# Mutating a minibinder against a caspase p20 domain protein

The target was a caspase family p20 domain-containing protein from Neognathae.

Target sequence: MSRPRQSRALIIVNTDFCSSDGDVGLRPRRGARREAEKLSCVLAQLSYRVKLLHNRTAKEMEDLYQQECGREHGDYFVSIISSHGEEGAVLGCDCRPLRLTRIFHILSAQNCPVLAERPKVFFIQER

Starting minibinder: NPPNRLIIRVEIFPAKADRIARILREANPRADVLPVKRDGDIFTFVVISDEPDNPPLREIKDVVQ

A model of the two together, with the target as the first chain:
């Protein structure tokens, strides 16, 4: 019997924010990276293949979810986003919003067949 | 400062949703755990807290095992 593929986890933590349109005044999220590293260790101990990324723009975050649809997956897909947020959206480090509905659309059964029958778990921490 | 908001969104069997909600409430006794929103087999849990910006490790372990 072949073994199941290793489950994947995608962790994105944004700590420093800089808008190209002029400063929005978003406070740095001190300590969030250290906590994301702890979460990465927990998921690795649970046998997840963990991808931990720091300070990504909204477009880069979107592309990361699209890239997951081209990878082999185990039983679960887990994603953690730690960033500033607004109603229904998380901010990239460029202070641009990425709507949660956009992420879920990318990972939908229609758009992401590799994950269609696999539980998807999101932990989204906004400040 | 706005309070911390932890959003957990899972596609699971319905029986697991009650267990997850109980775990979240027990681990976050001072947080506001919003009513679970259900869309088919997708469940959304929202925890609102003034605690430090640190997702609760126990909840992650219990949800993803």
């Amino acid at each position: 019997m072949s073994r199941p593929r290793q489950s994947r986890a995608l962790i994105i933590v944004n700590t420093d924010f800089c808008s190209s349109d002029g400063d929005v005044g978003l406070r740095p999220r001190r300590g969030a990276r250290r906590e994301a590293e702890k979460l990465s260790c927990v998921l690795a101990q649970l046998s997840y293949r963990v991808k931990l990324l720091h300070n990504r723009t909204a477009k880069e975050m979107e592309d990361l979810y699209q890239q997951e649809c081209g990878r082999e997956h185990g039983d679960y897909f887990v994603s953690i986003i730690s960033s500033h947020g607004e109603e229904g959206a998380v901010l990239g480090c460029d202070c641009r919003p990425l709507r949660l509905t956009r992420i879920f659309h990318i990972l939908s059964a229609q758009n992401c067949p590799v994950l269609a029958e696999r539980p998807k778990v999101f932990f989204i921490q906004e400040r | 400062n706005p309070p911390n908001r932890l959003i957990i969104r899972v596609e699971i069997f319905p029986a697991k949703a009650d267990r997850i909600a109980r775990i979240l409430r027990e681990a976050n006794p001072r947080a506001d755990v919003l009513p679970v929103k259900r869309d088919g087999d997708i469940f959304t849990f929202v925890v609102i807290s003034d605690e430090p910006d640190n997702p609760p490790l126990r909840e992650i372990k219990d949800v993803v095992q």

All structures and binding outcomes described here were computed, and none has been measured.

## Candidate 1: D53I

Asp53, in a binder loop, lay against the target's Arg127 and formed a salt bridge with it. With isoleucine in its place, predicted affinity rose sharply, and this became the best design so far. Ile53 gave up Arg127 and made a backbone hydrogen bond to the target's Gln125. Since that bond does not involve the new side chain, the mutation may have helped by letting the loop settle differently.

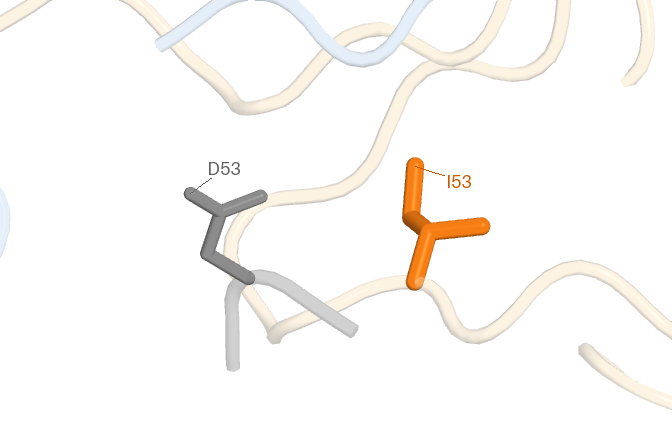
D53I, with the old binder laid onto the new pose, the old side chain gray and the new one orange; target residues, blue in other close-ups, are too distant to appear. Each close-up shows one of several predicted models, with close polar atoms joined by dashes; the description keeps to bonds found in a majority of the models.

## Candidate 2: I7F/R9W

On the binder's first strand, Ile7 and Arg9 paired backbone to backbone with the target's Ile124 and Phe122 and touched those residues, with Arg9 also reaching Phe104. Making both aromatic ranked far lower, and the pair was dropped. Trp9 added contact with the target's Lys120, but both positions lost their backbone hydrogen bonds. Two bulky neighbors on one face of the strand may have pried it away.

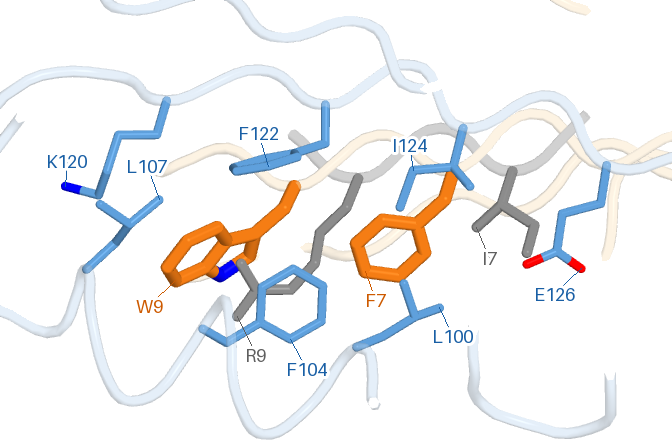
I7F/R9W with target residues Leu100, Phe104, Leu107, Lys120, Phe122, Ile124 and Glu126.

## Candidate 3: R5L/I7Y

The binder's Arg5 held the target's Glu126 through backbone pairing and a salt bridge, while Ile7 rested on its Ile124. This candidate came out behind in the prediction and was set aside. The backbone pairing survived and Tyr7 reached Glu126, but leucine could not replace the salt bridge. That loss is a plausible cause, though tyrosine may share the blame.

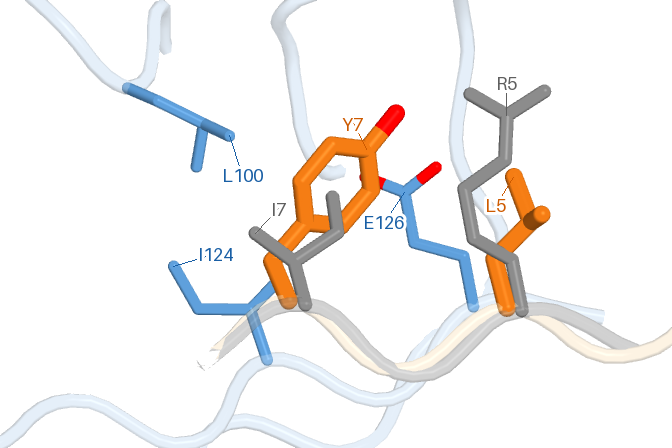
R5L/I7Y beside the target's Leu100, Ile124 and Glu126.

## Candidate 4: R9H

Histidine replaced the binder's Arg9, which lay against the target's Phe104 and Phe122. Predicted affinity fell, so arginine stayed. His9 kept the same partners and backbone bond, leaving no local explanation. Farther away, the binder's Arg58 lost its hydrogen bond to the target's Gln45, which may have contributed.

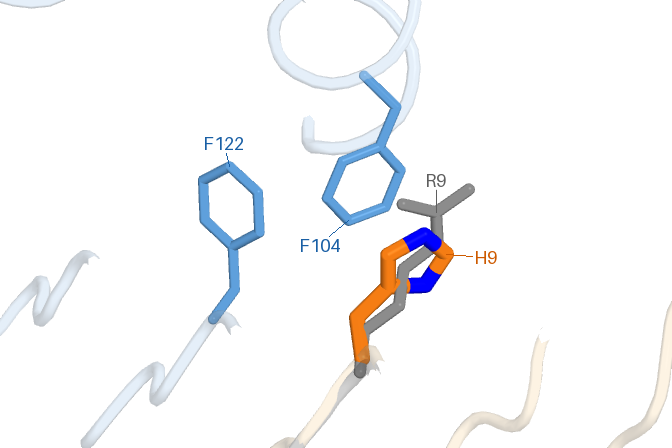
R9H with the target's Phe104 and Phe122.

## Candidate 5: N4Q/R9I

In the binder strand, Asn4 touched the target's Arg127, and Arg9 its Phe104 and Phe122. The double mutant ranked about level with the best design so far and was not adopted. Gln4 still met Arg127, while Ile9 kept the backbone bond and leaned on the target's Phe104 and Ile124. Branched isoleucine suits strands, which may have offset the loss of arginine's reach.

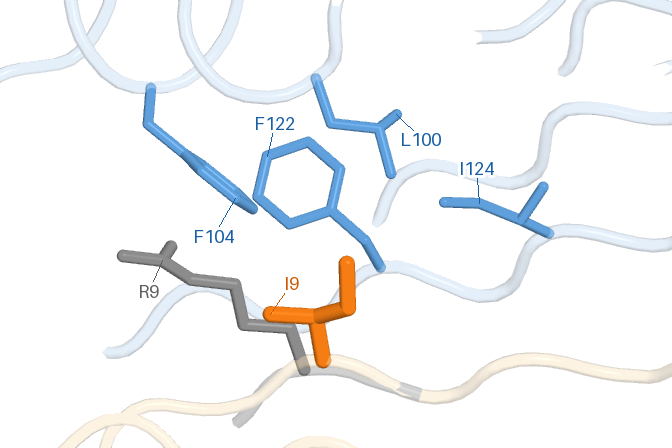
R9I among target residues Leu100, Phe104, Phe122 and Ile124.

## Candidate 6: I7F/P55Q

The binder's Ile7 sat on the target's Ile124, and its loop residue Pro55 touched the target's Leu39 and Phe123. Changing both raised predicted affinity, and the pair was carried forward. Phe7 kept its backbone pairing and lay against the target's Glu126. Gln55 retained Leu39 and hydrogen-bonded to the target's Gln125, which the binder's Leu6 now touched too. Glutamine offers an amide that proline lacks, a possible source of the gain, although neither mutation was tested alone.

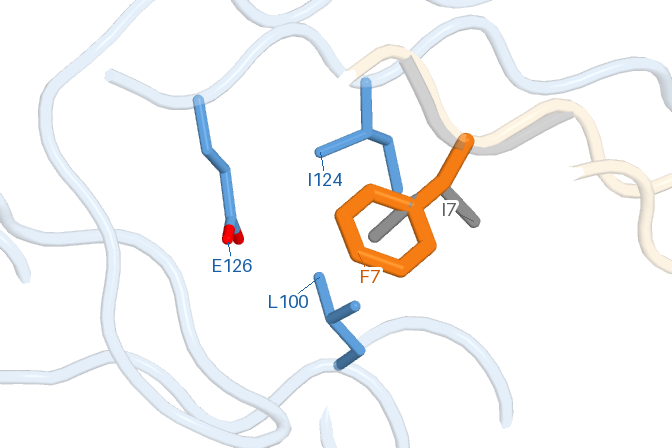
I7F near the target's Leu100, Ile124 and Glu126.

## Candidate 7: N1I/Q55S

At the binder's tip, Asn1 hydrogen-bonded to the target's Arg27, while Gln55 engaged the target's Leu39 and Gln125. The prediction put this candidate far behind, and it was discarded. Ile1 only grazed Arg27. Ser55 still bonded to Gln125 but no longer reached Leu39, and the binder's Leu6 slipped off Gln125. Either the missing polar group at the tip or the thinner packing around the loop could explain the drop.

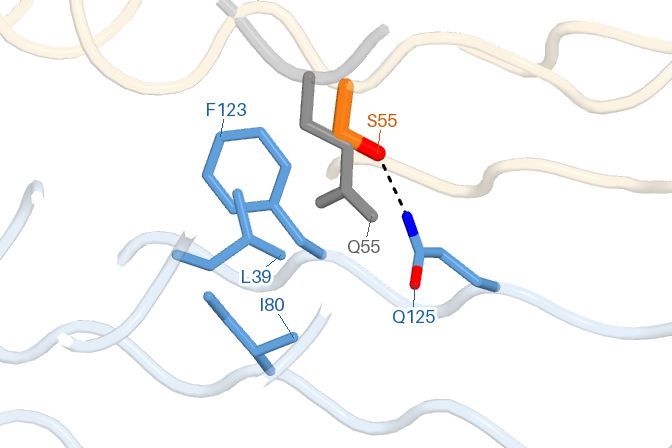
Q55S with target residues Leu39, Ile80, Phe123 and Gln125.

## Candidate 8: I8R/V10E

Ile8 and Val10, on the other face of the binder strand, covered the target's Phe123 and Val121. Charged replacements ranked far lower and were not kept. The binder could no longer be placed reliably on the target, probably because burying charges against hydrophobic side chains strips away their water and offers little in return.

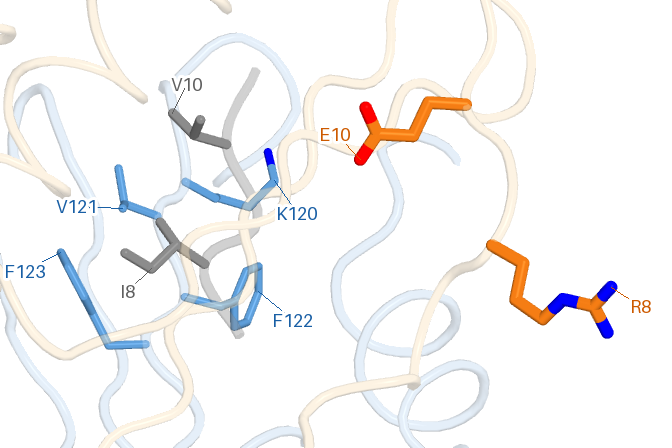
I8R/V10E laid onto the earlier design's pose, with the target's Lys120, Val121, Phe122 and Phe123.

## Candidate 9: I53Y/R58L

By now the binder's Ile53 only brushed the target's Gln125. Arg58, on the binder's second helix, bonded to the target's Gln45 and rested on its Leu46. Predicted affinity fell steeply with the two mutations, and neither was retained. Tyr53 settled against Gln125, but Leu58 found no lasting partner and the binder shifted. Losing the helix's polar anchor, fitting a large ring into the loop, or both may have moved it.

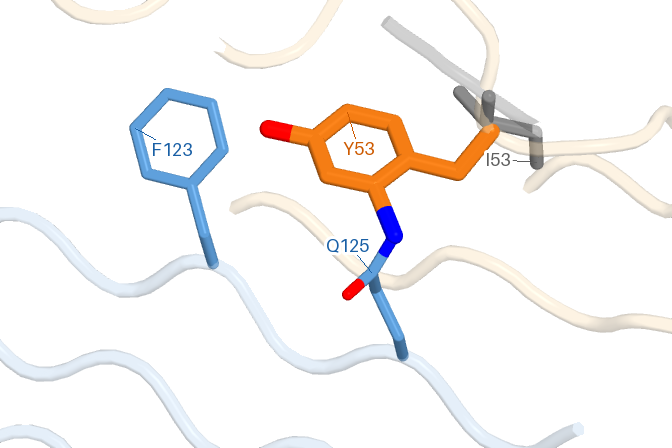
I53Y beside the target's Phe123 and Gln125.

## Candidate 10: E11Y/V64W

The binder's strand residue Glu11 scarcely met the target's Lys120, while its helix residue Val64 sat against the target's Tyr76 and Val121. This aromatic pair ranked far lower and was rejected. Both rings found broad contact, but the strand slid: Tyr11 paired with the target's Phe122, Arg9 moved to its Ile124, and Arg5 lost its backbone bond to Glu126. The added packing apparently could not repay the change in strand alignment.

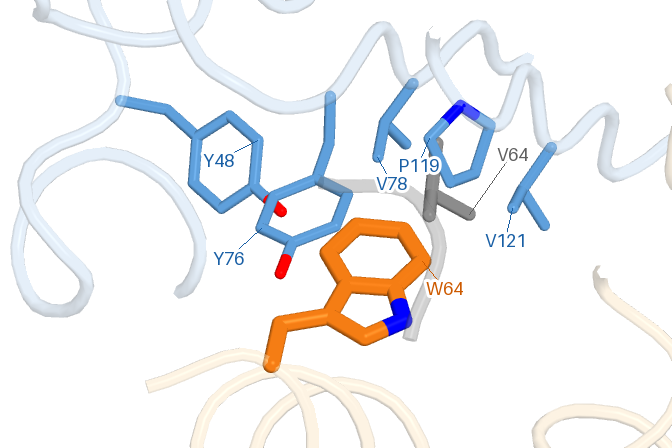
V64W, with the old binder laid onto the new pose, among the target's Tyr48, Tyr76, Val78, Pro119 and Val121.

## Candidate 11: L57M/Q65I

Leu57 of the binder helix nestled among the target's Leu39, Val42, Leu43, Ile80 and Phe123, and the binder's last residue, Gln65, touched the target's Tyr76. A large fall in predicted affinity ruled this candidate out. Met57 lost Leu43, while Ile65 still met Tyr76. Branched leucine may fit the pocket better than flexible methionine, but so small a contact change does not fully explain the result.

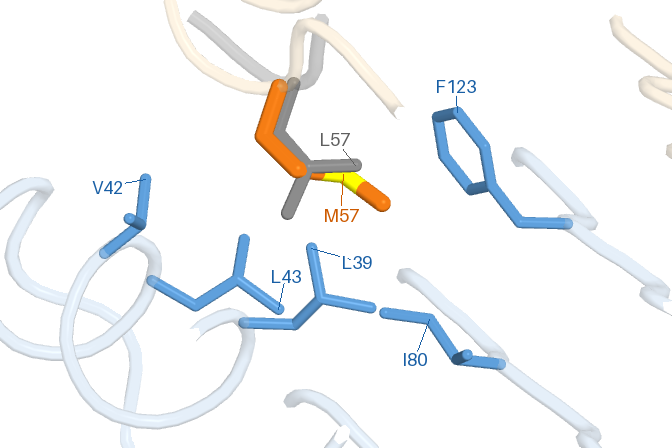
L57M with the target's Leu39, Val42, Leu43, Ile80 and Phe123.

## Candidate 12: R58H/V64L

Both mutations lay in the binder helix, where Arg58 engaged the target's Gln45 and Leu46, and Val64 its Tyr76 and Val121. The pair came out far behind in the prediction and went no further. His58 kept Leu46 but lost the Gln45 bond. Leu64 stayed on Val121 and made a backbone bond to Tyr76, while the binder's Leu57 lost the target's Ile80. A shorter residue at 58 and a longer one at 64 may have seated the helix less snugly.

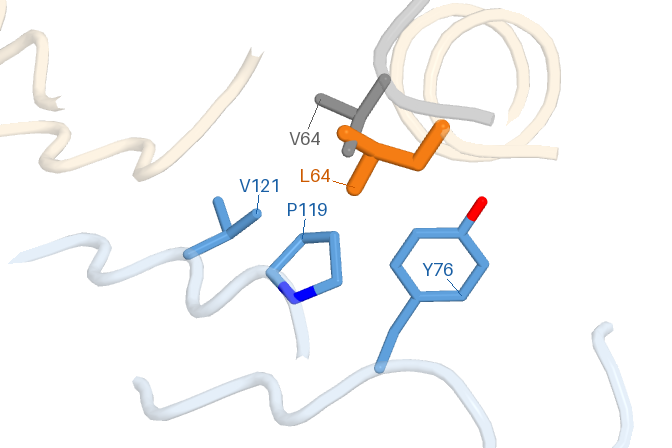
V64L near target residues Tyr76, Pro119 and Val121.

## Candidate 13: I60D

Ile60, in the binder helix, pressed against the target's Phe123. Aspartate ranked far lower, so isoleucine remained. No dependable binding arrangement emerged. A short, charged side chain is a poor partner for a phenyl ring, and aspartate may also have weakened the helix.

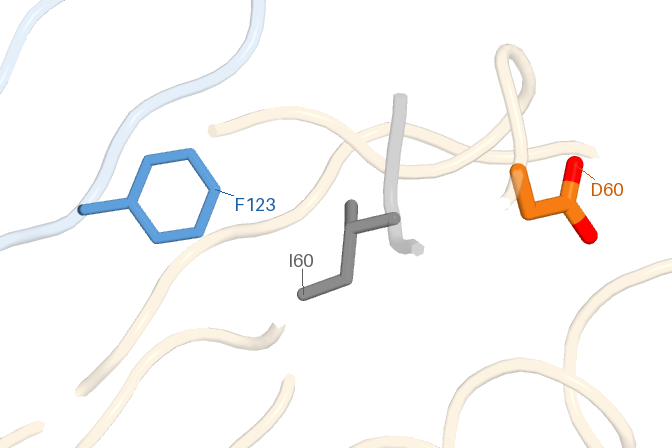
I60D laid onto the earlier design's pose, beside the target's Phe123.

## Candidate 14: R9M

Methionine took the place of the binder's Arg9, over the target's Phe104 and Phe122. Predicted affinity fell a long way, and arginine was again retained. Met9 preserved both contacts and the backbone bond, so these do not account for the loss. Nor does charge alone, since the candidate with uncharged Ile9 had held level.

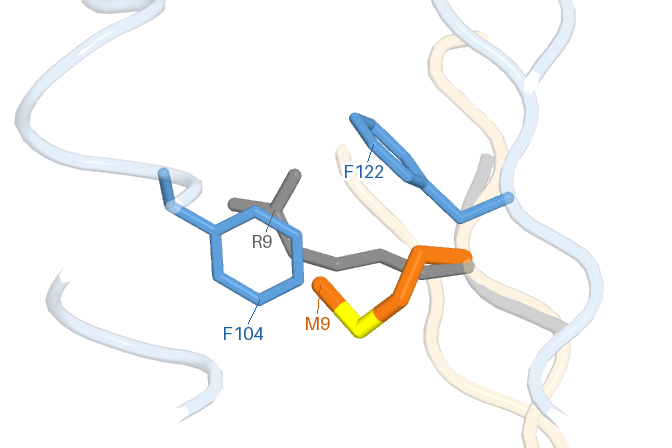
R9M against the target's Phe104 and Phe122.

## Candidate 15: R5L/I8T

Along the binder strand, Arg5 paired with the backbone of the target's Glu126, and Ile8 touched its Phe123. This candidate ranked far below the best design so far and was abandoned. Its position on the target was too uncertain to assign contacts. Smaller, more polar threonine probably covered Phe123 poorly, though R5L had also appeared in an earlier lower-ranked pair.

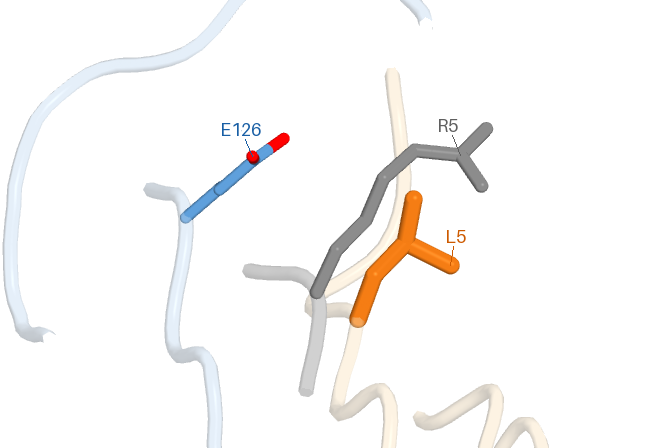
R5L with the target's Glu126.

## Candidate 16: F7I/K61L

The binder's Phe7, which lay against the target's Glu126, returned to isoleucine. Its helix residue Lys61, which touched the target's Leu46 and Tyr48, became leucine. Together they came out ahead in the prediction, giving a new best design so far.

Ile7 maintained backbone pairing with the target's Ile124. Leu61 kept Leu46 and reached the target's Val78 and Val121. Replacing a charged side chain with a hydrophobic one at this nonpolar patch is a likely benefit, though its effect cannot be separated from the reversion.

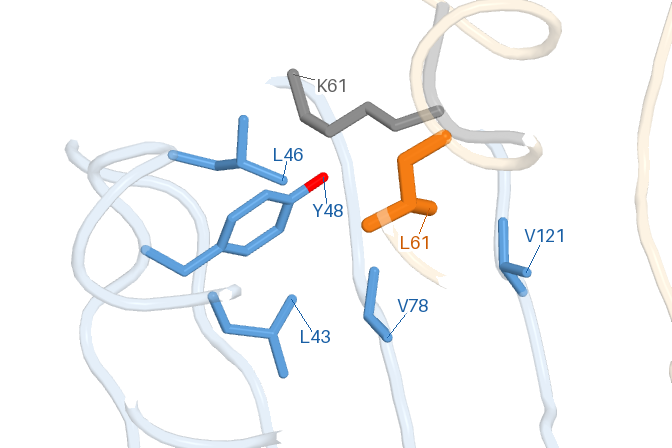
K61L among the target's Leu43, Leu46, Tyr48, Val78 and Val121.

## Candidate 17: I8K

This time the binder's Ile8, on the target's Phe123, was changed alone. Lysine sent predicted affinity far down and was not taken forward. The binder adopted a different pose in which Lys8 had no consistent target contact. Together with the arginine and threonine candidates, this suggests that position 8 needs a hydrophobic side chain.

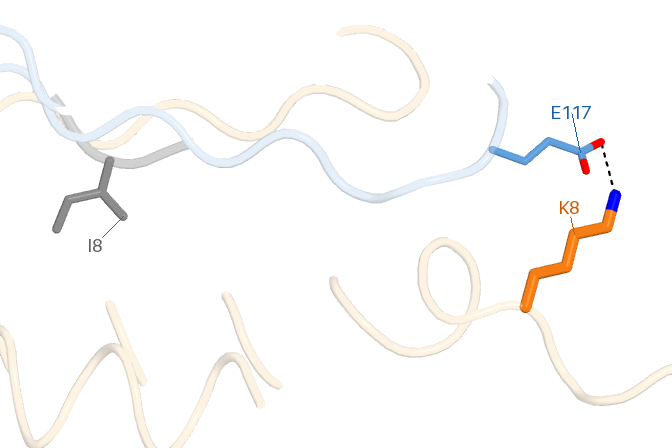
I8K, with the old binder laid onto the new pose, near the target's Glu117.

## Candidate 18: I7M/E11D

The binder's Ile7 paired with the target's Ile124. Its Glu11 now touched the target's Pro119 and held Lys120 through a backbone bond and a salt bridge. Predicted affinity was essentially unchanged by the mutations, so the best design so far stood. Met7 added packing against the target's Leu100, Phe104 and Ile124, and Asp11 preserved the salt bridge. Both kept their backbone pairing, which may matter more here than extra side-chain contact.

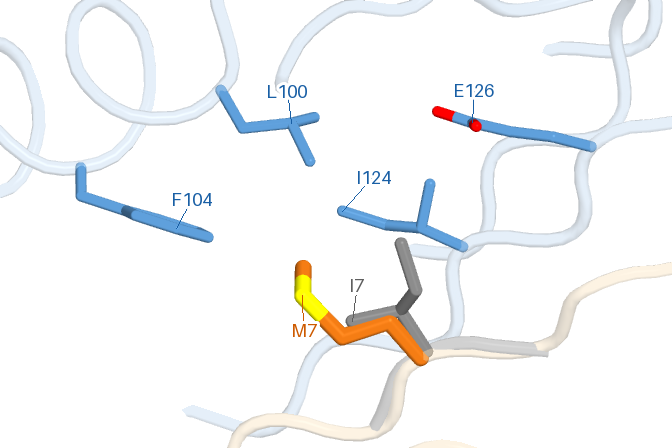
I7M with target residues Leu100, Phe104, Ile124 and Glu126.

## Candidate 19: Q55A/Q65F

The binder's Gln55 hydrogen-bonded to the target's Gln125, while Gln65 bonded to the target's Tyr48 and touched its Tyr76. Replacing both glutamines ranked lower, and they were left in place. Ala55 hardly reached Gln125, and Phe65 spread over the target's Tyr76, Pro119 and Val121. The new packing seemingly did not make up for the lost hydrogen bonds.

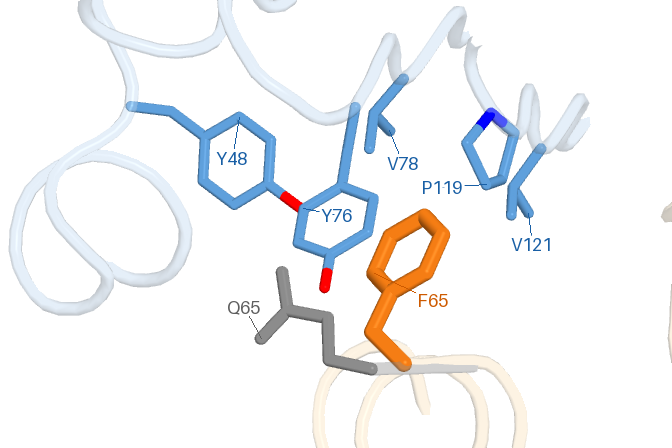
Q65F among the target's Tyr48, Tyr76, Val78, Pro119 and Val121.

## The final design: D53I/P55Q/K61L

Candidate 16 was the best overall, with predicted affinity far above that of the start and a confidently modelled interface. It carried D53I, P55Q and K61L, position 7 having returned to isoleucine.

Final sequence: NPPNRLIIRVEIFPAKADRIARILREANPRADVLPVKRDGDIFTFVVISDEPINQPLREILDVVQ

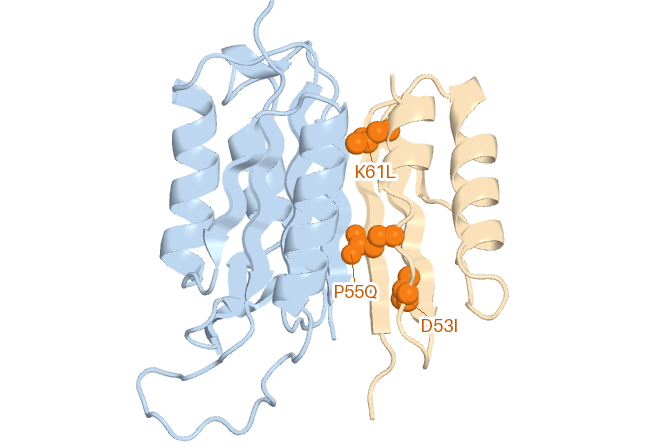
The whole final complex, with the target pale blue, the binder pale orange and the side chains from D53I/P55Q/K61L as orange spheres.

## What this target wants from a binder

The predictions favored a binder strand whose positions 5, 7, 9 and 11 paired with the backbone of the target's Glu126, Ile124, Phe122 and Lys120. Arginine at 5 and an acidic residue at 11 matched the charges at either end. Position 7 accepted isoleucine, phenylalanine or methionine, while position 9 did best with arginine or, in one paired change, isoleucine.

They also favored aliphatic side chains over the target's hydrophobic surface: binder Ile8 and Ile60 on Phe123, Val10 and Val64 on Val121, Leu57 in the pocket around Leu39 and Leu43, and Leu61 against Leu46 and Val78. At the rim, the preferred binder had isoleucine at 53 and long polar side chains at 55, 58 and 65, hydrogen-bonding to the target's Gln125, Gln45 and Tyr48.

The predictions argued against charged or polar residues in the hydrophobic center, especially at binder positions 8 and 60, and against combinations that removed hydrogen bonds at the rim. Large aromatic pairs that loosened or shifted the strand also ranked far lower, even when they touched more of the target.